# Reading a nanobody interface on a Rhodospirillales monooxygenase, one substitution at a time

The surface covered here is a mostly helical face of an antibiotic biosynthesis monooxygenase from Rhodospirillales (the sequence may be one domain of it). The binder is a nanobody. Every complex, and every rise, fall or null result below, is a computational estimate, not a laboratory measurement.

Target sequence: MTGKSMAQGVWQLVRVEVRPDLVEAFLEVQGANAAGSRQEPGCERFQVARARGEEQPGGPAIFYFWEEFRDEAAIDAHRQAPHFQAWKRWLETQPDGAVTRKGIRLEPTGI

Starting nanobody: DVQLQASGGGSVQAGGSLRLSCVASQNISDFAFMGWYRQVPGSQRERVALIAGSFTLYAGSVEGRFTISRDNAKNSIYLQMNNLKPEDSAVYYCRALGREFYWGQGTQVTVSS

Predicted structure:
């Protein structure tokens, strides 16, 4: 009758590389995005962490975002939110390669 | 180059109100966000409030008492400070993030008990 997957939710793992001189600005804009995201009714988790062990001397700072949304409508709403738009606008103003982002869409397994 | 001019500081008694203004030399819709920060001598600047579009974020110590707002037509943001306490005394700075950070000059707020 009502169908459901093995698990509900739309999760994302996002990796961001940030040129060292932009880290302060990145943390401010992403801090605002994370705080706003946690207030969204459809956002169940939003965490930002730095992977210092993966970083190389003279190389970029490396961050990971762990994002959990209730469903596709929730992530669509998130992408329209003003705190997300501030992050997106800031990212788009940076020189090519100064900040790079790669996200992987994930489905919870229920385990 | 971006310039931010903060104003509206002054002296008030505890429980009083002040409204700070910050006027930008350029269109504020171009910034990722703007905000208010404050500093007491011997301490680091702390974020008081931030605004990005319609999203606002406050320090816990001022939540419910301070309100940040923006007026794009006047290229300005504001900080309405109600129920002021002596611990709110500080130099208040306006800040904007475009490609990089920009700071305004400080405006002194002094709250006497």
């Amino acid at each position: 009758m009502t169908g459901k997957s093995m698990a509900q939710g739309v999760w994302q793992l996002v990796r961001v590389e940030v040129r060292p001189d932009l880290v302060e600005a990145f943390l401010e804009v992403q801090g605002a995005n994370a705080a706003g995201s946690r207030q969204e009714p459809g956002c169940e988790r939003f965490q930002v962490a730095r992977a210092r062990g993966e970083e190389q001397p003279g190389g970029p700072a490396i961050f990971y975002f762990w994002e959990e949304f209730r469903d596709e409508a929730a992530i669509d709403a998130h992408r329209q939110a003003p705190h997300f738009q501030a992050w997106k606008r800031w990212l788009e103003t940076q020189p090519d390669g100064a900040v790079t982002r790669k996200g992987i869409r994930l489905e919870p397994t229920g385990i | 180059d971006v310039q931010l001019q903060a104003s509206g500081g002054g002296s008030v008694q505890a429980g009083g109100s002040l409204r700070l203004s910050c006027v930008a030399s350029q269109n504020i819709s171009d910034f990722a966000f703007m905000g208010w920060y404050r500093q007491v001598p011997g301490s680091q600047r702390e974020r008081v409030a931030l605004i990005a579009g319609s999203f606002t974020l406050y320090a816990g110590s001022v939540e419910g008492r301070f309100t940040i707002s923006r007026d794009n037509a006047k290229n300005s943001i504001y900080l309405q400070m109600n129920n002021l306490k002596p611990e709110d005394s500080a130099v208040y700075y306006c800040r904007a993030l475009g490609r990089e950070f920009y700071w305004g000059q400080g405006t002194q707020v002094t709250v006497s008990s």

Numbering runs sequentially along each chain as shown, so the nanobody numbers are not from an antibody scheme.

The target offers two kinds of chemistry. One is acidic: Glu24 and Glu28, with Asp21 nearby. The other is largely nonpolar: Ala25, Val29, Ala32, Ala35, Gly36, Pro82, Ala86 and Trp90. In the starting model, the binder's Arg95 (CDR3) and Arg47 (framework) formed salt bridges with the glutamates, and its Tyr37 hydrogen-bonded to target Glu28. Binder Phe33 (CDR1), Leu50, Phe55 and Leu57 (CDR2), and Leu97 and Phe101 (CDR3) supplied the nonpolar packing. This design was the first baseline.

## 1. Trial 1: A32V

Ala32 sits in CDR1 of the binder, where it made only light contact with target Val29, Ala86 and Trp90. The substitution added a little nonpolar bulk.

A32V was computed to be unfavorable, and the baseline stayed as it was. The model could not place Val32 reliably. Crowding is a possible reason, since valine is larger than alanine, but only for this sequence context.

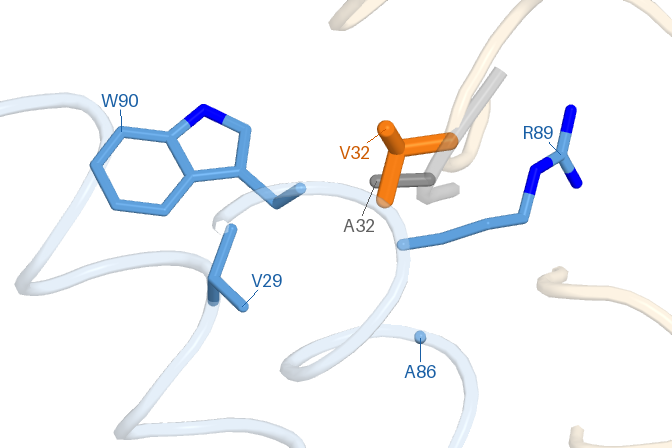
Close-up of A32V near target Val29, Ala86, Arg89 and Trp90, with the old side chain in gray, the new one in orange and the target's residues in blue. Dashes in these pictures mark polar contacts in a single prediction; only those that persist from model to model count as bonds in the text.

## 2. Trial 2: A32M and S54F

This trial returned to Ala32 with a longer side chain, and also changed Ser54 in CDR2, which grazed target Pro82. Both substitutions put a large nonpolar group where a small residue had been.

Predicted affinity fell sharply, so the baseline was kept. Neither new side chain had a dependable position in the model. Added bulk may again have been hard to accommodate, but the pair was tested together and the damage cannot be assigned to either one.

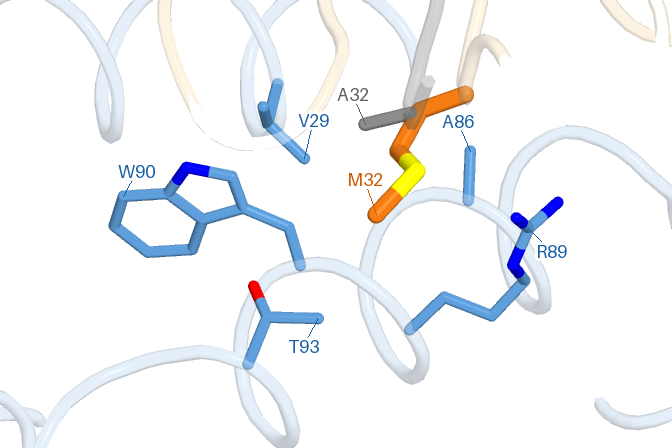
Close-up of A32M near target Val29, Ala86, Arg89, Trp90 and Thr93.

## 3. Trial 3: S54D and L97P

Here Ser54, with its slight contact to target Pro82, became a negatively charged aspartate. In CDR3, Leu97, which packed against target Ala25 and Trp90, became proline.

The pair was computed to be strongly unfavorable, and the baseline did not change. Neither replacement was placed with confidence. Proline is more rigid than leucine and has a smaller nonpolar side chain, which may have cost packing on Ala25 and Trp90. The share due to S54D is unknown.

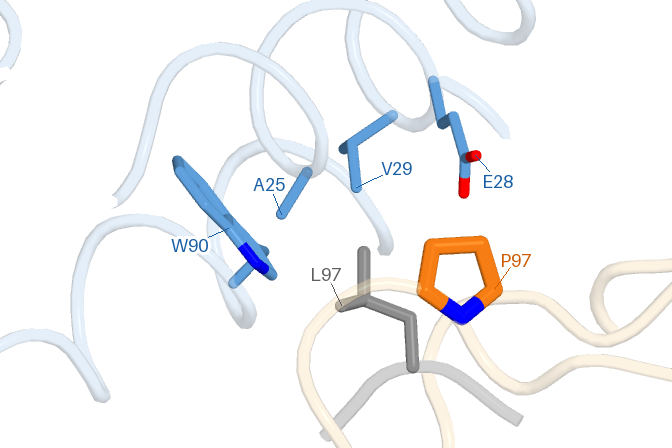
Close-up of L97P near target Ala25, Glu28, Val29 and Trp90.

## 4. Trial 4: F55Y

Phe55 in CDR2 packed against five target residues: Ala32, Ala35, Gly36, Pro82 and His83. Tyrosine keeps the aromatic ring and adds a hydroxyl group.

This substitution was computed to be unfavorable, leaving the baseline in place. Tyr55 had no reliable position. Because the ring was retained, the added polar group is the likely problem: most of the surroundings are nonpolar, and a hydroxyl there may have lacked a good partner.

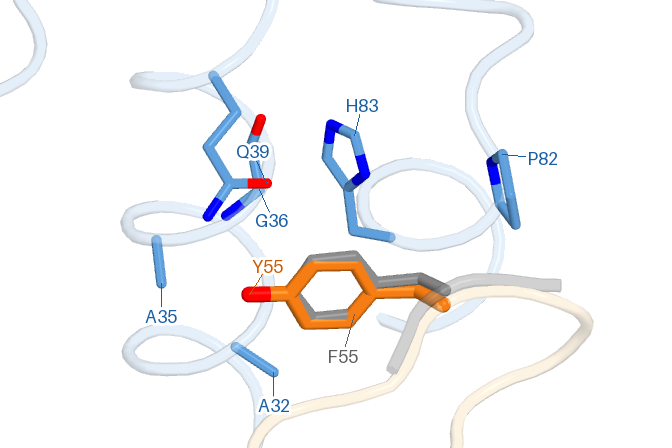
Close-up of F55Y near target Ala32, Ala35, Gly36, Gln39, Pro82 and His83.

## 5. Trial 5: R95Y and L97M

Both substitutions fell in CDR3. Arg95 formed salt bridges with target Glu24 and Glu28, while Leu97 packed on Ala25 and Trp90. Tyrosine replaced the arginine and methionine replaced the leucine.

Predicted affinity dropped by a large margin, and the baseline remained. The model settled on no clear placement for either residue. Tyrosine carries no positive charge to pair with two glutamates, which probably contributed, although L97M changed at the same time.

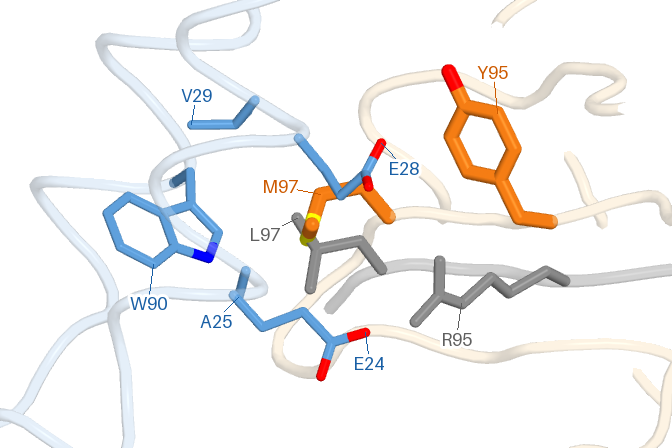
Close-up of R95Y and L97M near target Glu24, Ala25, Glu28, Val29 and Trp90.

## 6. Trial 6: F101L

Phe101, late in CDR3, packed on target Glu24, Ala25 and Glu28. Leucine is also nonpolar, but smaller and not aromatic.

Predicted affinity was essentially unchanged, so F101L was not carried forward. Leu101 still packed on Glu24 and Ala25 but no longer on Glu28. Elsewhere, binder Leu97 gained packing on Val29 while Phe55 lost its contact with Ala35. These small exchanges may have roughly balanced, and an aromatic ring did not appear essential here.

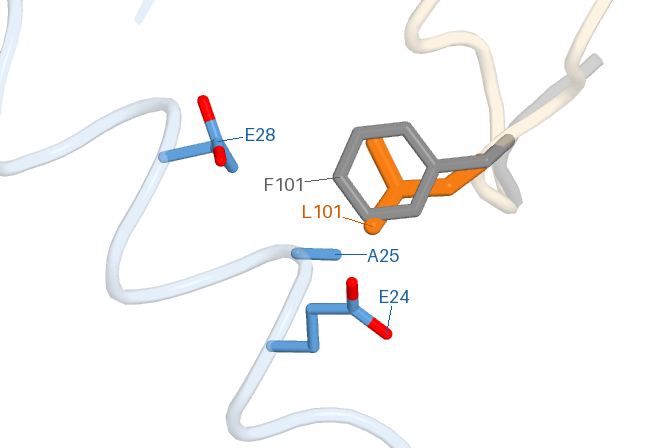
Close-up of F101L near target Glu24, Ala25 and Glu28.

## 7. Trial 7: F33L and F101L

F101L was tried again, now with a matching change in CDR1. Phe33 packed on target Glu28 and Val29, and Phe101 on Glu24, Ala25 and Glu28. Both became leucine.

The pair was computed to be favorable and became the new baseline. Leu33 kept both of the old contacts, and Leu101 kept those with Glu24 and Ala25. Binder Leu97 also gained packing on Val29, whereas Arg47 lost its salt bridge with Glu28. Since F101L alone had been neutral, the gain points to F33L or to the two acting together. The contact list does not show why: Leu33 touched the same residues as Phe33.

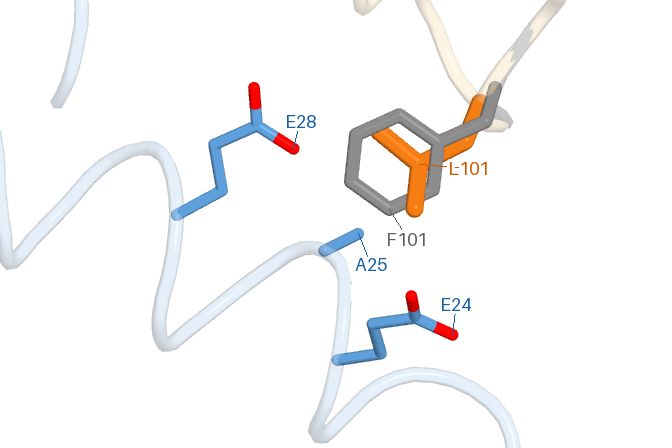
Close-up of F101L near target Glu24, Ala25 and Glu28.

## 8. Trial 8: G53R

Gly53 in CDR2 lay close to target Pro82 but made little contact. Arginine introduced a long, positively charged side chain.

The substitution was computed to be unfavorable, and the trial 7 design remained the baseline. Arg53 could not be positioned with confidence. A likely reason is that a large charged group gained nothing from a nonpolar neighbor such as Pro82.

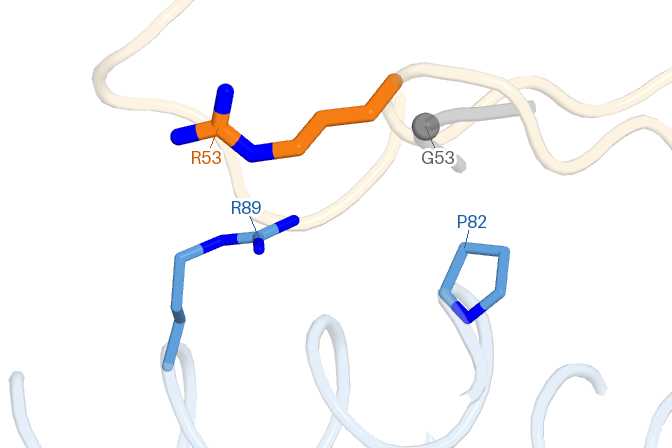
Close-up of G53R near target Pro82 and Arg89.

## 9. Trial 9: R99Q and L101R

In CDR3, Arg99 packed on target Pro95, and Leu101 on Glu24 and Ala25. Glutamine removed a positive charge at position 99, while arginine added one at position 101.

Predicted affinity fell, and the baseline held. This time the new contacts were visible. Arg101 formed a salt bridge with target Asp21 and packed on Leu22 and Ala25, while Gln99 only brushed Thr93 and Gln94. Binder Asp30 and Gly98 gained backbone hydrogen bonds to Arg89 and Gln94, and Leu97 gained packing on Glu28. Against that, Leu97 lost Val29 and Trp90, and Leu50 lost Ala32. The lost nonpolar packing may have outweighed the added polar contacts.

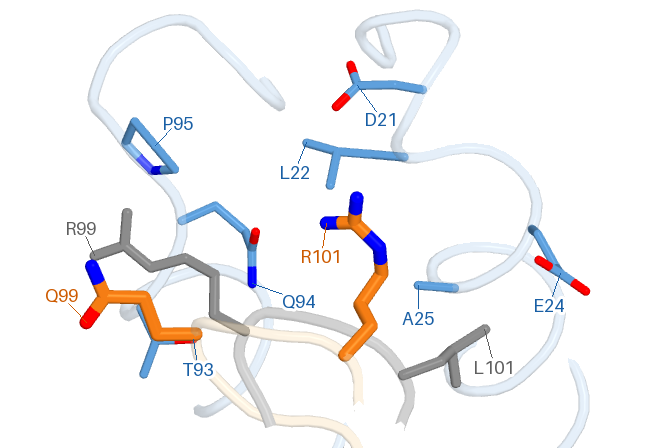
Close-up of R99Q and L101R near target Asp21, Leu22, Glu24, Ala25, Thr93, Gln94 and Pro95.

## 10. Trial 10: L50T and S54F

Leu50 in CDR2 packed on target Ala32, and Ser54 lightly touched Pro82. Threonine made the first position smaller and more polar; phenylalanine made the second large and aromatic.

The combination was computed to be unfavorable, and the baseline was retained. Neither side chain was reliably placed. Threonine's polarity suits a contact with alanine less well than leucine does, which may explain part of the loss, but S54F was not separated from it.

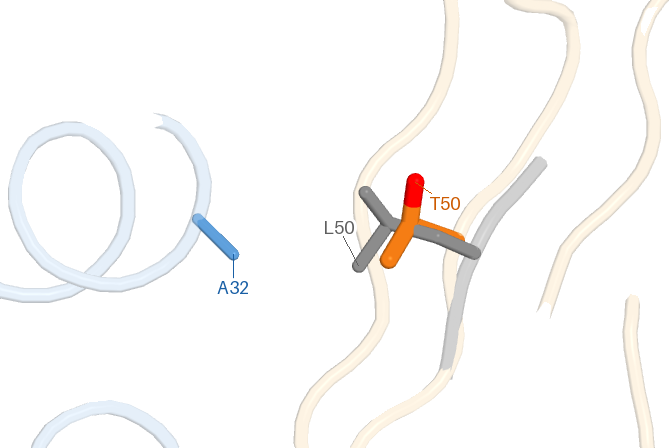
Close-up of L50T near target Ala32.

## 11. Trial 11: L97M and R99I

Leu97 now packed on target Ala25, Val29 and Trp90, and Arg99 on Pro95. Methionine and isoleucine, both nonpolar, took their places.

Predicted affinity fell steeply, so neither was adopted. Both new residues lacked a trustworthy placement. Methionine is more flexible than leucine and may have packed less firmly, but R99I came with it, and the contacts do not settle the matter.

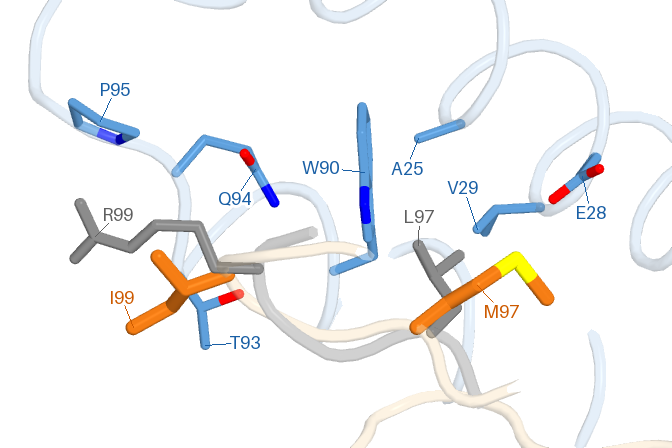
Close-up of L97M and R99I near target Ala25, Glu28, Val29, Trp90, Thr93, Gln94 and Pro95.

## 12. Trial 12: A52I

Ala52 in CDR2 made faint contact with target Pro82 and Ala86. Isoleucine offered a larger nonpolar surface to the same neighbors.

It was computed to be unfavorable, and the baseline stood. Ile52 had no well-defined position. Nonpolar character suits these neighbors, so excess size is the more plausible fault.

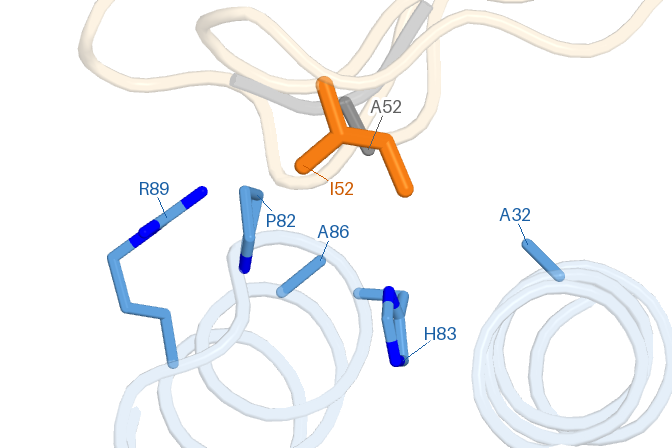
Close-up of A52I near target Ala32, Pro82, His83, Ala86 and Arg89.

## 13. Trial 13: L57S and R95S

Leu57 in CDR2 packed on target Ala35, and Arg95 in CDR3 held its salt bridges with Glu24 and Glu28. Serine, small and uncharged, replaced both.

Predicted affinity went down, and the baseline was unchanged. The model gave neither serine a firm position. Serine can neither form arginine's salt bridges nor match leucine's nonpolar surface, so both changes may have contributed.

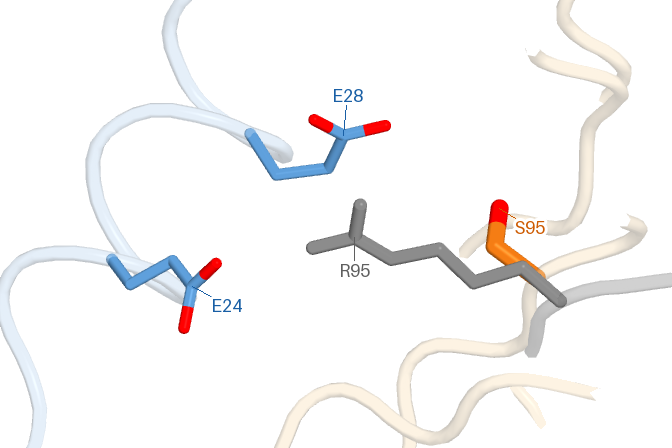
Close-up of R95S near target Glu24 and Glu28.

## 14. Trial 14: F31L and A32V

These neighbors lie in CDR1. Phe31 made slight contact with target Arg89, and Ala32 packed on Trp90 in this baseline. Position 32 received the same valine as in trial 1, this time alongside F31L.

The pair was computed to be favorable and became the new baseline. Val32 packed on both Ala86 and Trp90, the backbone of Leu31 hydrogen-bonded to Arg89, and binder Leu101 gained packing on Glu28. Valine's extra nonpolar surface plausibly helped once it could be accommodated. Whether F31L or the earlier leucine changes made that possible was not isolated.

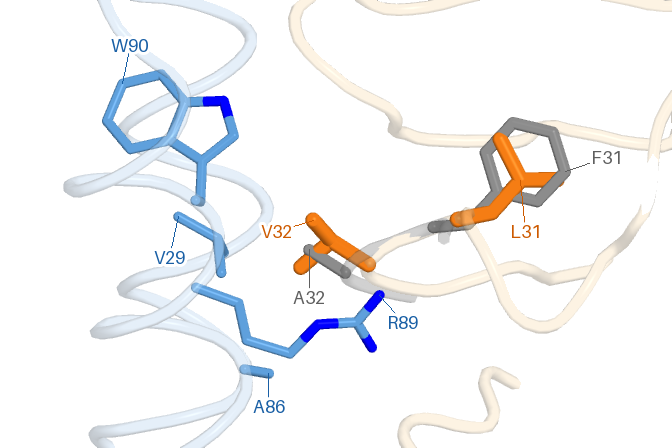
Close-up of F31L and A32V near target Val29, Ala86, Arg89 and Trp90.

## 15. Trial 15: G98L

Gly98 in CDR3 only skimmed target Trp90. Leucine added a nonpolar side chain and reduced the backbone's freedom.

Predicted affinity rose, and G98L joined the baseline. The new contact was a hydrogen bond from the backbone of Leu98 to Trp90, not side-chain packing. A less flexible loop may have favored it, though the contacts alone do not prove that.

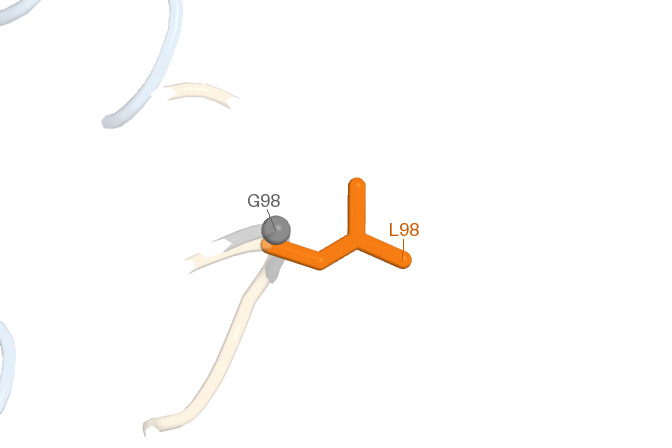
Close-up of G98L, with no target residue close enough to be drawn.

## 16. Trial 16: R95K and L97G

Arg95 bridged and packed against target Glu28 and also bridged Glu24, while Leu97 packed on Ala25, Val29 and Trp90. Lysine preserved the positive charge; glycine removed the leucine side chain.

The pair was computed to be strongly unfavorable, and the trial 15 design stayed the baseline. Lys95 kept both salt bridges and packed on Glu24, but Gly97 held no steady contact with the target, and binder Leu101 lost its packing on Glu24. The missing leucine side chain is the likelier cause, although R95K was not tested alone.

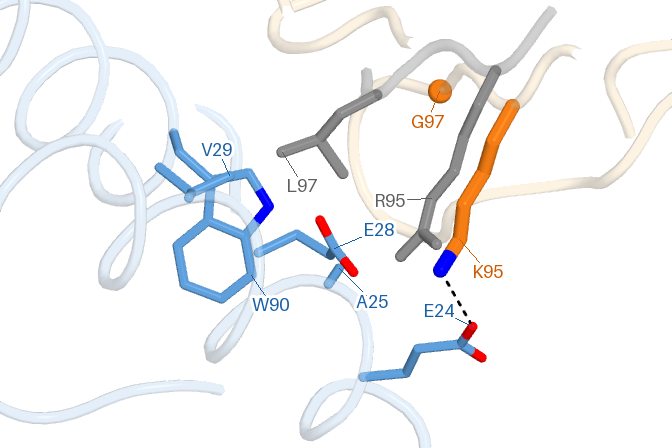
Close-up of R95K and L97G near target Glu24, Ala25, Glu28, Val29 and Trp90.

## The overall best design

The best design was the one from trial 15, carrying F31L, A32V, F33L, G98L and F101L. It was computed to be far more favorable than the start, with moderate confidence in its modelled interface.

Final nanobody: DVQLQASGGGSVQAGGSLRLSCVASQNISDLVLMGWYRQVPGSQRERVALIAGSFTLYAGSVEGRFTISRDNAKNSIYLQMNNLKPEDSAVYYCRALLRELYWGQGTQVTVSS

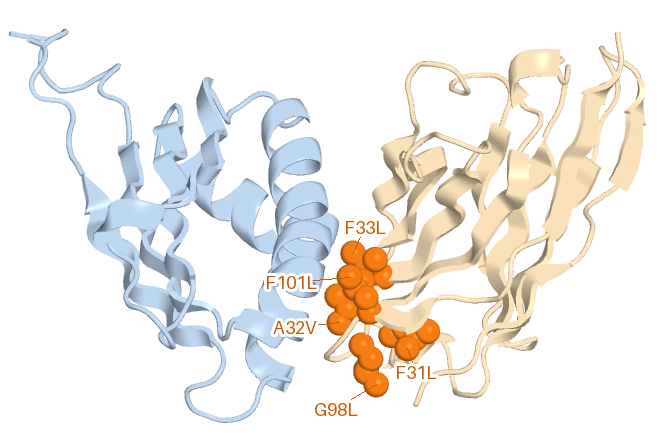
The whole final complex, with the target in pale blue, the binder in pale orange, and the side chains that differ from the start as orange spheres.

## What this target wants from a binder

The predictions favor a positive charge at binder position 95, facing target Glu24 and Glu28. Arginine was never beaten there, and replacements without the charge did poorly, though always alongside another change. Lysine kept the salt bridges, so its own effect remains open.

Position 97 favors leucine against Ala25, Val29 and Trp90. Proline, methionine and glycine all appeared in strongly unfavorable pairs, a consistent pattern but never an isolated one. Position 55 favors phenylalanine, since tyrosine alone was unfavorable. Leucine at 50 and 57 fits the nonpolar patch around Ala32 and Ala35, with support only from paired substitutions.

Leucine served well at 33 and 101, while valine at 32 depended on context: unfavorable alone at first, favorable later with F31L. Leucine at 98 was the one single substitution computed to be favorable.

What to avoid, on this evidence, is bulk at positions 52 and 53 near Pro82, and trading nonpolar packing for new polar contacts. One question is left over: binder Glu100 sits near target Asp21, a pairing of like charges that no trial examined.